User: The target is a Holliday junction resolvase from the TACK group, and the starting binder is a nanobody. Each chain is numbered sequentially from its first residue.
Target sequence: MNRQYARGRAYEYKALIKLREEGWLAQRSAASHSPIDIFAGKGAQTVLIQIKSGKARVKEADRQVLREWAQAFNAKAEIWHFQKRKAISVELVFP
Starting nanobody sequence: QVQLVESGGGLVQPGGSLRLSCAASGFTFSDYDMYWVRQAPGKGPEWLSHMSYDGDPPKYTDSVKGRFTISRDNAKNTLYLQMNSLKPDDTAVYYCVAHYPFRTALDYWGQGTQVTVSS

Predicted starting complex, target first:
């Protein structure tokens, strides 16, 4: 198993816990190669989330893919950044 | 009540410069990530630039890198966008966006300011 893949799975579970604590219904995407790691809903709002770990840069092309998905779902898009021993940082991507 | 009020837009010739300002009130400005977003007629929003609350280096989309400079003054609760070497393709409504980076879906938008780059 790829170490980056296993770490990404652990961060996805941490994100689910945080979302549920904030009152969102949330679920992991099971699809490989999907740009969306988590789908979340609360009231009339939908948020599509990509999880990133470490200091790896997110390319603008990757952000554009997220925006296309969010637009199709009438949703917001966010990137959640995880770094060792730091609070989760949420980056707004769309609308 | 949260407010973000953009100003400094207008008509400018290609190659010219403009400086946009965004005055913020109603929240703790220094806790928020700040963004500039533009929307051209008939197009979706384009996220241009981003400054994190904690002083990390600003980020820019490729189309404005080297021409636009984002900055913020936390003492004045104001975000800025210096736009140089303007092109007709930069014509759009420019929005200031404040986003709280420790909660899902907590963001505020200004009303926008029009920038028109035309001969």
């Amino acid at each position: 198993m790829n170490r980056q893949y296993a770490r990404g799975r652990a961060y996805e579970y941490k994100a689910l816990i945080k979302l549920r604590e904030e009152g969102w219904l949330a679920q992991r995407s099971a699809a490989s190669h999907s740009p969306i790691d988590i789908f979340a809903g609360k009231g009339a709002q939908t948020v599509l989330i990509q999880i990133k770990s470490g200091k790896a840069r997110v390319k603008e092309a990757d952000r554009q893919v997220l925006r296309e998905w969010a637009q199709a779902f009438n949703a917001k898009a966010e990137i959640w950044h995880f770094q060792k021993r730091k609070a989760i940082s949420v980056e707004l991507v769309f609308p | 009540q949260v407010q973000l009020v953009e100003s400094g837009g207008g008509l400018v010739q290609p190659g010219g410069s403009l400086r946009l300002s965004c005055a913020a009130s109603g929240f703790t400005f220094s806790d928020y990530d700040m963004y500039w977003v533009r929307q051209a007629p008939g197009k979706g929003p384009e996220w241009l630039s981003h400054m994190s609350y904690d002083g990390d280096p600003p980020k820019y989309t490729d189309s404005v890198k080297g021409r636009f400079t984002i900055s913020r003054d936390n003492a004045k609760n104001t975000l800025y966008l210096q736009m140089n070497s303007l092109k007709p393709d930069d014509t759009a409504v420019y929005y200031c966006v404040a986003h709280y980076p420790f909660r899902t879906a907590l963001d505020y938008w200004g009303q926008g300011t029009q920038v028109t780059v035309s001969s």
All structures and outcomes discussed here are computed, not measured. Step 1 is P101R, in CDR3. How would you classify its effect on binding: increased, decreased or unchanged?

Reply: Decreased, by a large margin in the prediction, so the starting design remains the parent. In the parent, the binder's Pro101 shares a backbone-to-backbone hydrogen bond with target Val90, on a strand. With arginine there, the model finds no placement it can trust, so the new side chain's contacts can't be described. Proline's side chain has no listed target contact of its own, and the contacts don't explain the size of the drop.

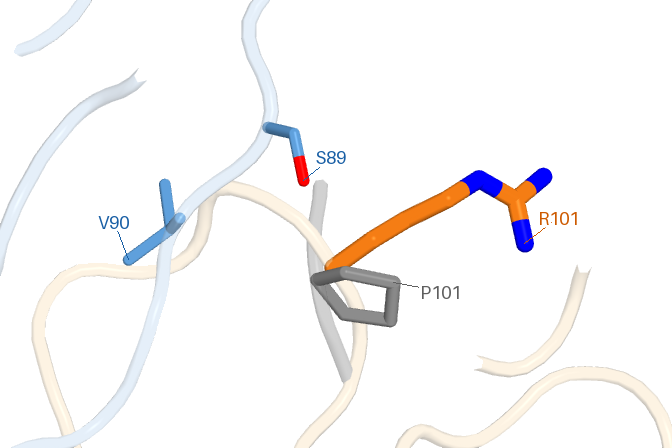
P101R laid onto the earlier design's pose, with the old side chain in gray, the new one in orange, and target Ser89 and Val90 in blue. Only one of the repeated predictions is pictured each time, with dashes for its possible hydrogen bonds; a bond that most other predictions lack is treated as absent in the text.

User: Step 2 is V97Y, at the base of CDR3. Does it make this a weaker binder of the target?

Reply: Yes, much weaker, according to the prediction, and the parent is unchanged. The binder's Val97 only grazes target Leu92, so little direct contact is at stake. The tyrosine variant has no reliable modelled pose. Tyrosine is far bulkier than valine, and that extra size may be hard to accommodate here.

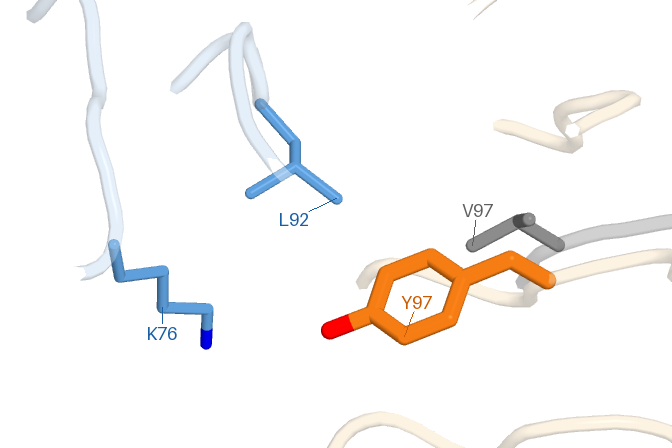
V97Y in close-up, with target Lys76 and Leu92.

User: Step 3 is D33V, in CDR1. Would that variant be a stronger or a weaker candidate?

Reply: Weaker, it seems, and the predicted loss is large. The parent stays. The binder's Asp33 makes only marginal contact with target Val90, and the model can't place the valine version dependably. The mutation swaps a charged side chain for a nonpolar one, but the contacts don't show why that should cost so much.

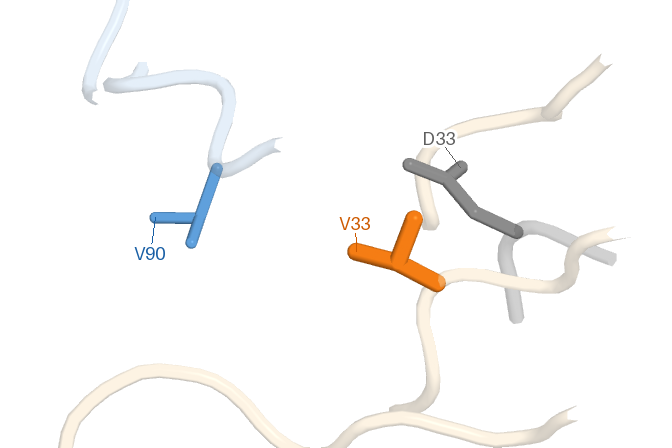
D33V in close-up, with target Val90.

User: Step 4 changes four residues at once: Y35D in CDR1, and F102V, R103T and T104R in CDR3. Is predicted binding increased, decreased or unchanged?

Reply: Decreased, again by a large predicted margin, so none of the four is kept. In the parent, Tyr35 packs on target Leu92 and its side chain hydrogen-bonds to that residue's backbone. Phe102 packs on target Ala87, while its backbone bonds to Lys18. Arg103 sits near Lys42, a like charge. Thr104 packs among target Leu19, Trp24, Val47 and Trp80, and hydrogen-bonds to Glu22 through both backbone and side chain. No convincing pose emerges for the variant. Y35D and T104R both put charge against largely nonpolar surroundings, a plausible problem, but the four effects can't be separated.

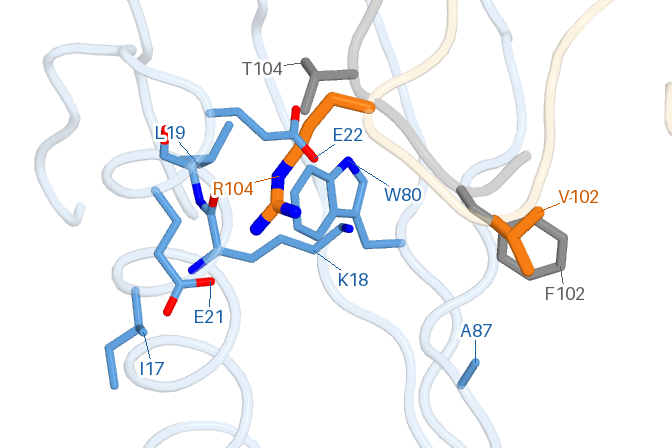
T104R and F102V laid onto the earlier design's pose, with target Ile17, Lys18, Leu19, Glu21, Glu22, Trp80 and Ala87.

User: Step 5 pairs K59R in CDR2 with R103M in CDR3. Does the pair make the binder weaker?

Reply: No, a stronger one is predicted, and both mutations carry forward into a new parent. Lys59 had no steady target contact. Arg59 forms a salt bridge with target Glu91 and packs on Arg63, despite the like charge there. At 103, arginine's closeness to Lys42 gives way to methionine packing on Glu22. Trp47 loses its hydrogen bond to the backbone of Pro95. The new charge pairing at 59 and the removal of a like-charge contact at 103 may both help, but nothing here divides the credit.

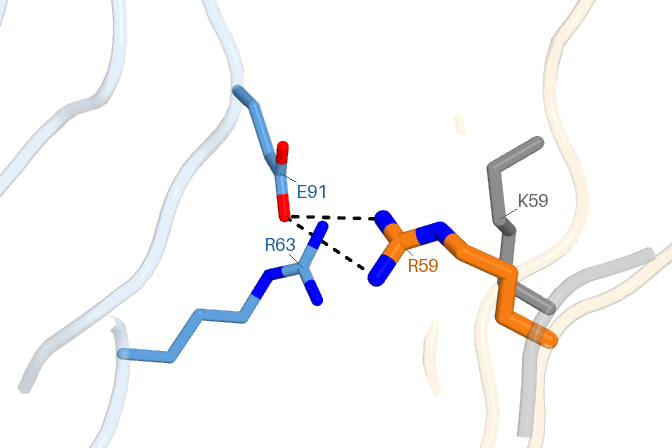
K59R in close-up, with target Arg63 and Glu91.

User: Step 6 tries F102T and M103R on that parent. Would this be a stronger or a weaker candidate?

Reply: Weaker, it seems, by a plain predicted margin, so Phe102 and Met103 stay. Thr102 keeps the backbone hydrogen bond to target Lys18 but loses the packing on Ala87. Arg103 trades methionine's packing on Glu22 for a salt bridge with it. Elsewhere, Pro45 gains packing on Pro95, while Trp47 loses its packing on Leu92, Val93 and Phe94. One inference is that the added salt bridge doesn't repay the lost nonpolar contact.

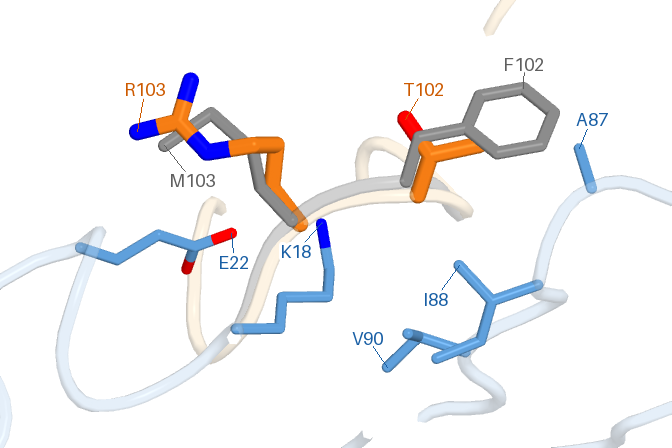
F102T and M103R in close-up, with target Lys18, Glu22, Ala87, Ile88 and Val90.

User: Step 7 returns to position 101 with P101L. How does predicted binding change: up, down or not at all?

Reply: It decreases, plainly, and the parent keeps Pro101. Leu101 retains the backbone-to-backbone hydrogen bond with target Val90, so that bond alone doesn't secure a good result. The one listed loss is at a distance: the binder's Trp47 no longer packs on Phe94. The contacts give no firm reason for the decline.

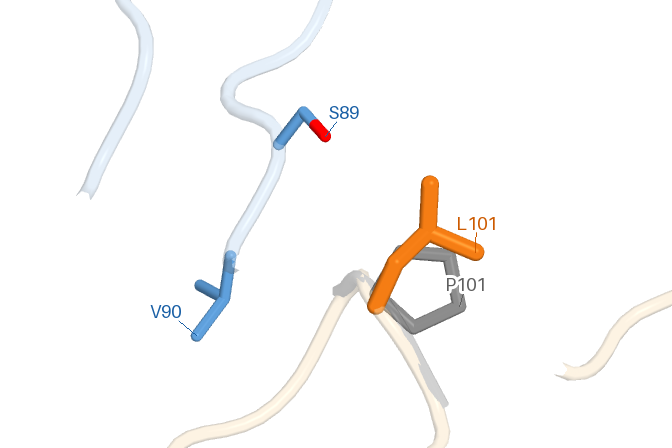
P101L in close-up, with target Ser89 and Val90.

User: Step 8 combines T104D and D107V, both in CDR3. Does that weaken the binder?

Reply: Yes, it is predicted to be much weaker, and the parent stands. Thr104 has its nonpolar neighbours and its hydrogen bonds to target Glu22. Asp107 forms a salt bridge with Lys76 and packs on Leu92. The double variant yields no pose worth reading in detail. Asp104 would bring negative charge near Glu22, and Val107 can't form a salt bridge, so either could contribute.

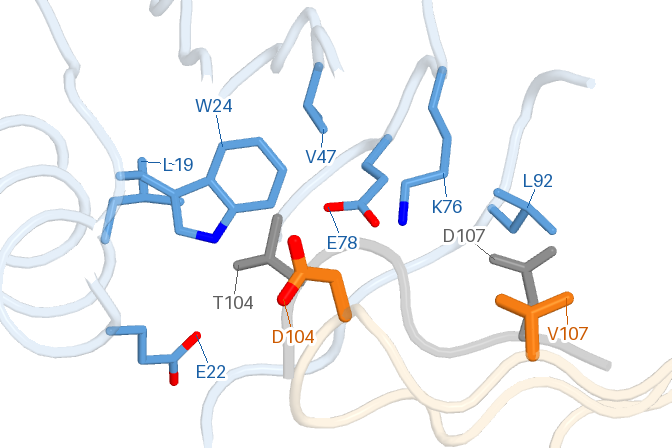
T104D and D107V in close-up, with target Leu19, Glu22, Trp24, Val47, Lys76, Glu78 and Leu92.

User: Step 9 is R59W in CDR2 with P101V in CDR3. Stronger or weaker as a candidate?

Reply: Weaker, it seems, with a plain predicted loss, so neither is adopted. Trp59 packs on target Glu60 and Arg63 but gives up Arg59's salt bridge with Glu91. Val101 keeps the backbone bond to Val90. There are gains: His50 packs on Glu91, Tyr53 packs on Ser89, and Asp54 forms a salt bridge with Lys86. Trp47 loses packing on Val93, and His99 on Glu91. Losing the positive charge at 59 is a likely cost, though P101V may share the blame.

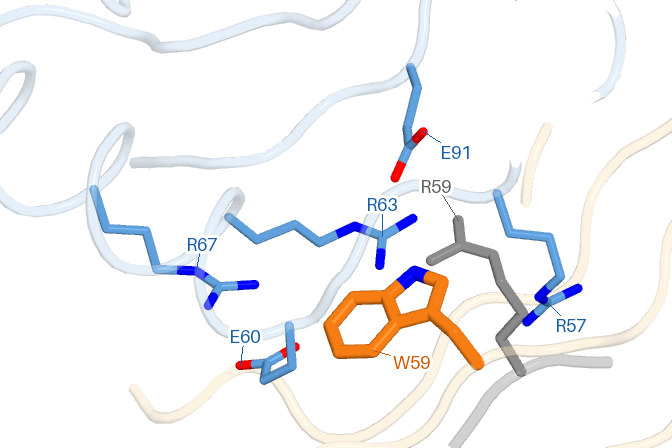
R59W in close-up, with target Arg57, Glu60, Arg63, Arg67 and Glu91.

User: Step 10 is Y35V, in CDR1. Is predicted binding increased, decreased or unchanged?

Reply: Unchanged, near enough, and the parent keeps Tyr35. Valine loses tyrosine's hydrogen bond to the backbone of target Leu92 and barely reaches that residue. Trp47 also stops packing on Leu92, Val93 and Phe94, while Pro45 gains packing on Pro95. The prediction seems to tolerate a smaller nonpolar side chain at 35, although the contact losses alone would suggest a decline.

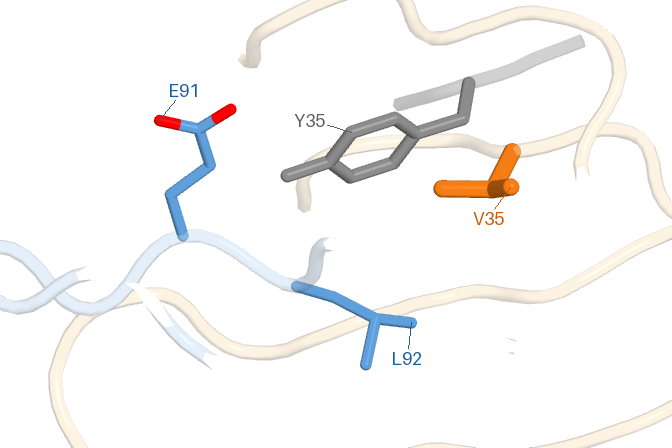
Y35V in close-up, with target Glu91 and Leu92.

User: Step 11 joins P101A and T104I in CDR3. Does the pair make a weaker binder?

Reply: Yes, plainly weaker by prediction, so both are dropped. Ala101 preserves the backbone bond to target Val90. Ile104 still packs on Leu19, Trp24, Val47 and Trp80, but both hydrogen bonds to Glu22 are gone. Isoleucine's side chain can't replace the polar one, which may account for part of the loss. The pairing leaves the share due to P101A open.

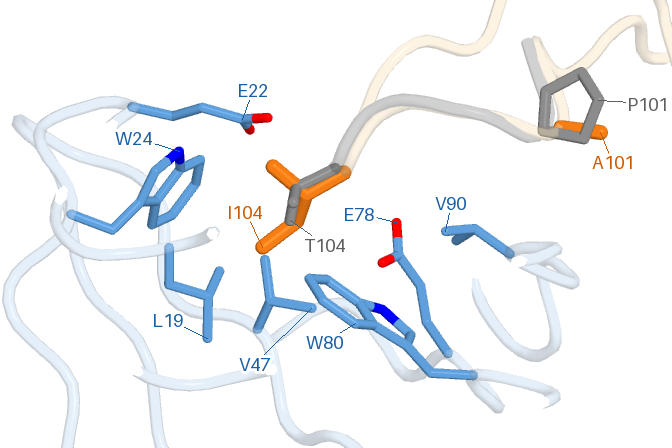
T104I and P101A in close-up, with target Leu19, Glu22, Trp24, Val47, Glu78, Trp80 and Val90.

User: Step 12 makes four mutations: Y35L in CDR1, and Y100N, P101R and T104I in CDR3. Would it be a stronger or a weaker candidate?

Reply: Stronger, it seems, by a plain predicted margin, and all four join the parent. Leu35 keeps the packing on target Leu92 without tyrosine's hydrogen bond. Asn100 brushes Val90, where Tyr100 had no steady contact. Arg101 keeps the backbone bond to Val90 and packs on Val90 and Glu91. Ile104 packs on Lys18, Leu19, Glu22, Trp24 and Trp80, again without the bonds to Glu22. Ala105 gains a backbone hydrogen bond to Lys76. Trp47 loses packing on Leu92 and Val93, and His99 on Glu91. Added packing around 101 and 104 may help, but P101R alone and T104I with P101A both did worse in their earlier settings, so the benefit belongs to the combination.

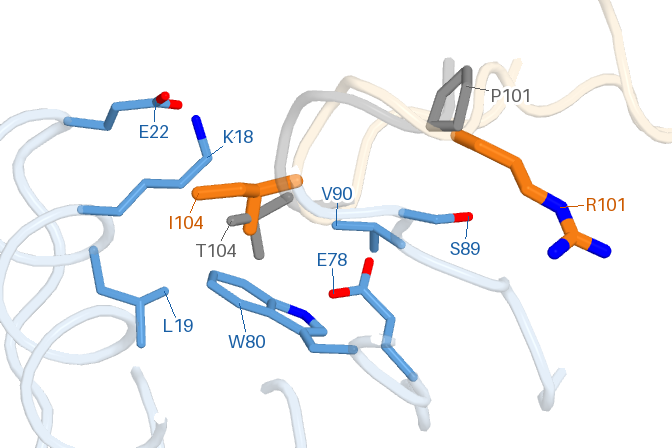
T104I and P101R in close-up, with target Lys18, Leu19, Glu22, Glu78, Trp80, Ser89 and Val90.

User: Step 13 is D107E, at the end of CDR3. How does it affect predicted binding: increased, decreased or unchanged?

Reply: Increased, plainly, so Glu107 enters the parent. Like Asp107, it forms a salt bridge with target Lys76 and packs on Leu92. Nearby, His99 gains packing on Glu91 but loses its side-chain hydrogen bond to the backbone of Val90. Arg101 shifts its packing from Val90 and Glu91 to Ser89. Glutamate has the same charge with a longer reach, which may suit this pairing better.

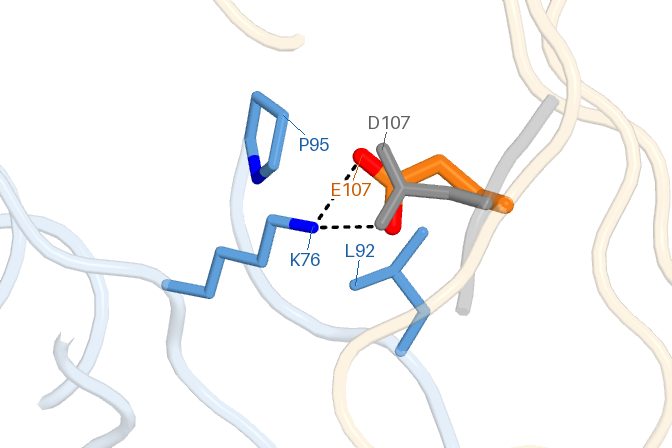
D107E in close-up, with target Lys76, Leu92 and Pro95.

User: Step 14 is M103V with A105T, both in CDR3. Does this weaken the binder?

Reply: Yes, much weaker in the prediction, and the parent is retained. Met103 now only skims target Glu78 and Val90. Ala105 is more engaged: it packs on Trp24 and Val47, and its backbone hydrogen-bonds to Gln45, Lys76 and Glu78. The variant can't be positioned with confidence. Threonine is bulkier than alanine and may crowd this closely held site, though M103V came with it.

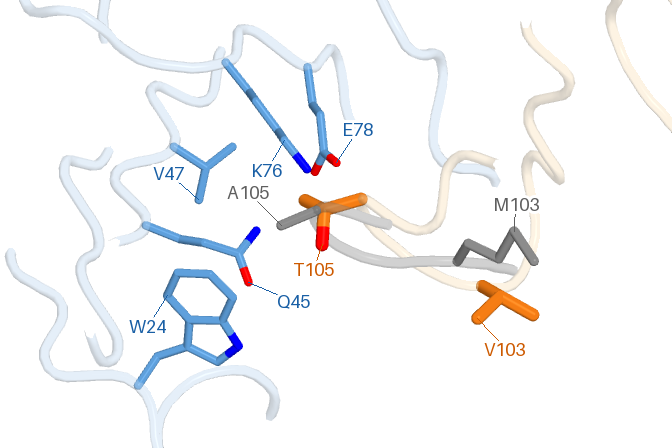
A105T and M103V laid onto the earlier design's pose, with target Trp24, Gln45, Val47, Lys76 and Glu78.

User: Step 15 puts tryptophan at two positions: R59W in CDR2 and I104W in CDR3. Stronger or weaker?

Reply: Weaker, it seems, and by a large predicted margin. Neither is carried forward. Arg59 now forms salt bridges with target Glu60 and Glu91, and packs on Arg63. Ile104 packs on Lys18, Trp24 and Trp80. The model offers no dependable pose for the pair. Tryptophan can't supply arginine's charge at 59 and is much larger than isoleucine at 104; either may matter.

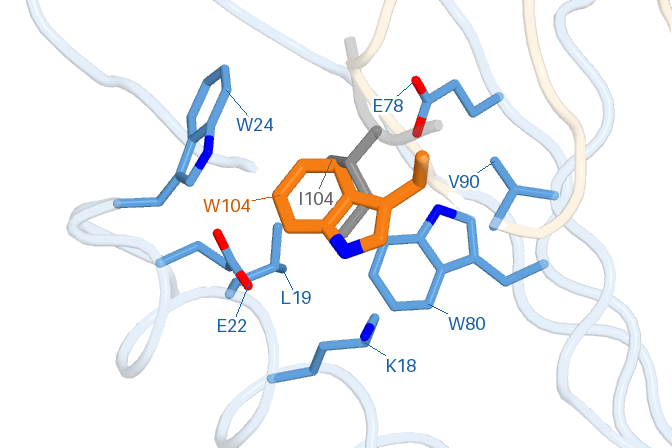
I104W in close-up, with target Lys18, Leu19, Glu22, Trp24, Glu78, Trp80 and Val90.

User: Step 16 is I104Q with L106E, in CDR3. Would you class predicted binding as increased, decreased or unchanged?

Reply: Decreased, heavily, so the parent keeps Ile104 and Leu106. Ile104 rests against target Trp24 and Trp80, while Leu106 has slight contact with Lys76 and Glu78. With both replaced, the modelled placement is too uncertain to interpret. Polar glutamine is probably a poorer match for the two tryptophans, but L106E could be as much to blame.

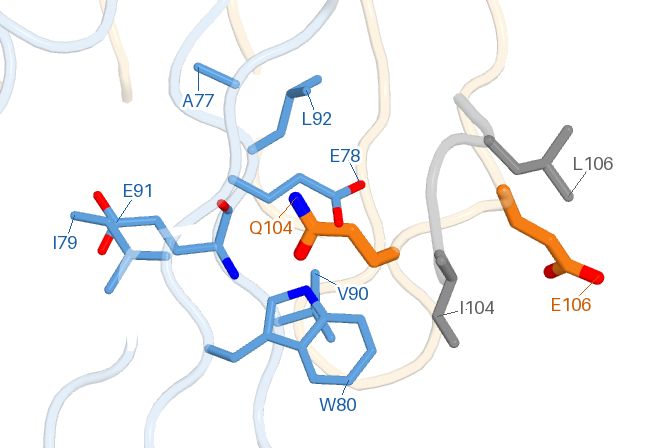
I104Q and L106E laid onto the earlier design's pose, with target Ala77, Glu78, Ile79, Trp80, Val90, Glu91 and Leu92.

User: Step 17 is A105P alone. Does it make the binder weaker?

Reply: Yes, much weaker, the prediction says, and Ala105 stays in the parent. This residue's backbone hydrogen-bonds to target Gln45, Lys76 and Glu78, and its small side chain packs on Trp24 and Val47. No trustworthy pose is found with proline. Proline lacks the backbone N–H that other residues have, so it may be unable to maintain that bonding.

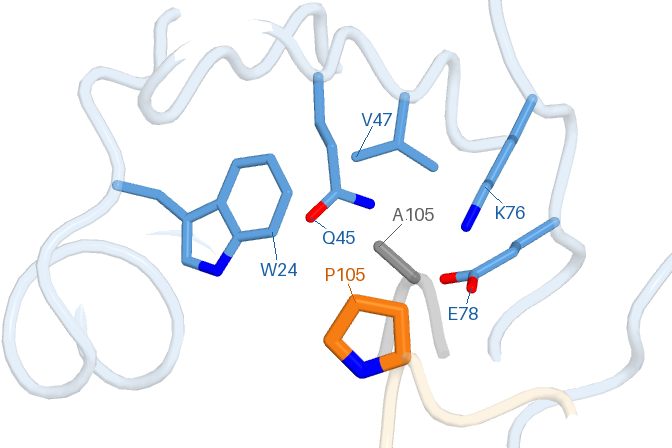
A105P laid onto the earlier design's pose, with target Trp24, Gln45, Val47, Lys76 and Glu78.

User: Step 18 makes four mutations: L35W in CDR1, D56W in CDR2, and N100R and I104R in CDR3. Is this a stronger or a weaker candidate?

Reply: Weaker, it seems, with a large predicted loss, so all four are left out. Leu35 packs on target Leu92, Asp56 forms a salt bridge with Arg57, Asn100 touches Val90 lightly, and Ile104 packs against Lys18, Trp24 and Trp80. The variant's pose can't be relied on. D56W removes a charge partner and I104R sets a positive charge near Lys18, both plausible costs, but the effects are not isolated.

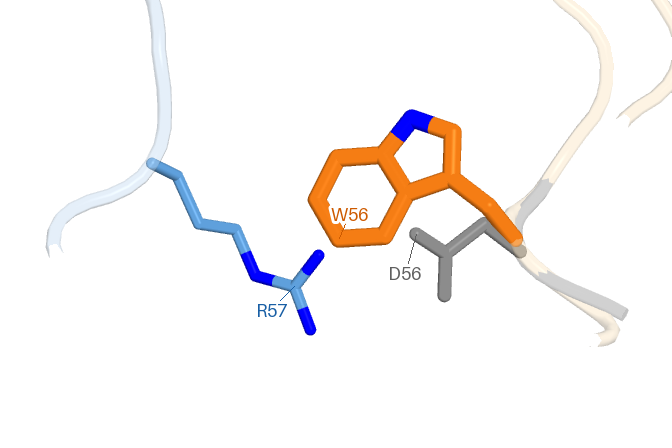
D56W laid onto the earlier design's pose, with target Arg57.

User: Step 19 is L35M in CDR1 with I104V in CDR3. Increased, decreased or unchanged?

Reply: Decreased, by a large predicted margin, and the parent survives intact. These are mild swaps between nonpolar side chains, at positions that pack on target Leu92 and on Lys18, Trp24 and Trp80. Still, no solid pose results. Valine is slightly smaller than isoleucine and might fill its site less well, but the contacts don't explain so large a drop.

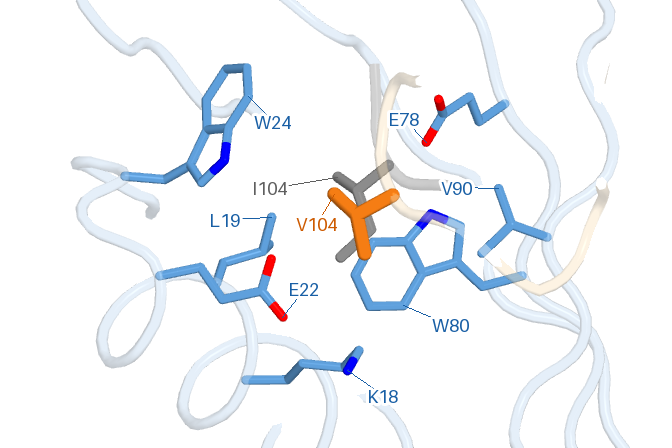
I104V laid onto the earlier design's pose, with target Lys18, Leu19, Glu22, Trp24, Glu78, Trp80 and Val90.

User: Which design is the overall best, then?

Reply: The parent from step 13. It carries Y35L, K59R, Y100N, P101R, R103M, T104I and D107E, and is predicted to be far better than the start, with a confidently modelled interface.
Final nanobody sequence: QVQLVESGGGLVQPGGSLRLSCAASGFTFSDYDMLWVRQAPGKGPEWLSHMSYDGDPPRYTDSVKGRFTISRDNAKNTLYLQMNSLKPDDTAVYYCVAHNRFMIALEYWGQGTQVTVSS

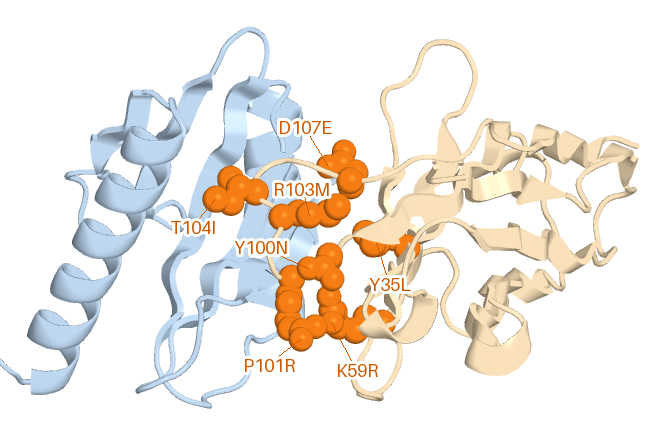
The whole final complex, with the target in pale blue, the binder in pale orange, and the side chains that differ from the start as orange spheres.

User: What does this target want from a binder?

Reply: The predictions favor a CDR3 that lies closely against the target's strands. Position 105 wants a small alanine whose backbone can bond to target Gln45, Lys76 and Glu78; proline alone is heavily penalized, and threonine fails alongside M103V. Position 107 wants an acid facing Lys76, with glutamate favored over aspartate.

Position 104 suits isoleucine against Trp24 and Trp80, but only in the right company, since T104I with P101A does worse. Charged, glutamine, tryptophan and valine replacements all sit in losing combinations. Position 101 also depends on context: its backbone bond to Val90 persists in several weaker variants, and arginine fares well only within the step 12 set.

In CDR2, arginine at 59 can pair with Glu60 and Glu91, and both designs with tryptophan there do worse. Asp56, facing Arg57, looks worth keeping. In CDR1, position 35 favors a modest nonpolar side chain near Leu92: valine is neutral, and leucine belongs to an improved set. The framework residues Val37, Pro45, Trp47 and Trp109 gather around Pro95 and are untested here, so leaving them alone is the cautious choice.

The main things to avoid are charge against the tryptophans, bulk or proline at 105, and loss of the charge partners at 59 and 107. Where mutations came together, these remain leads, not isolated effects.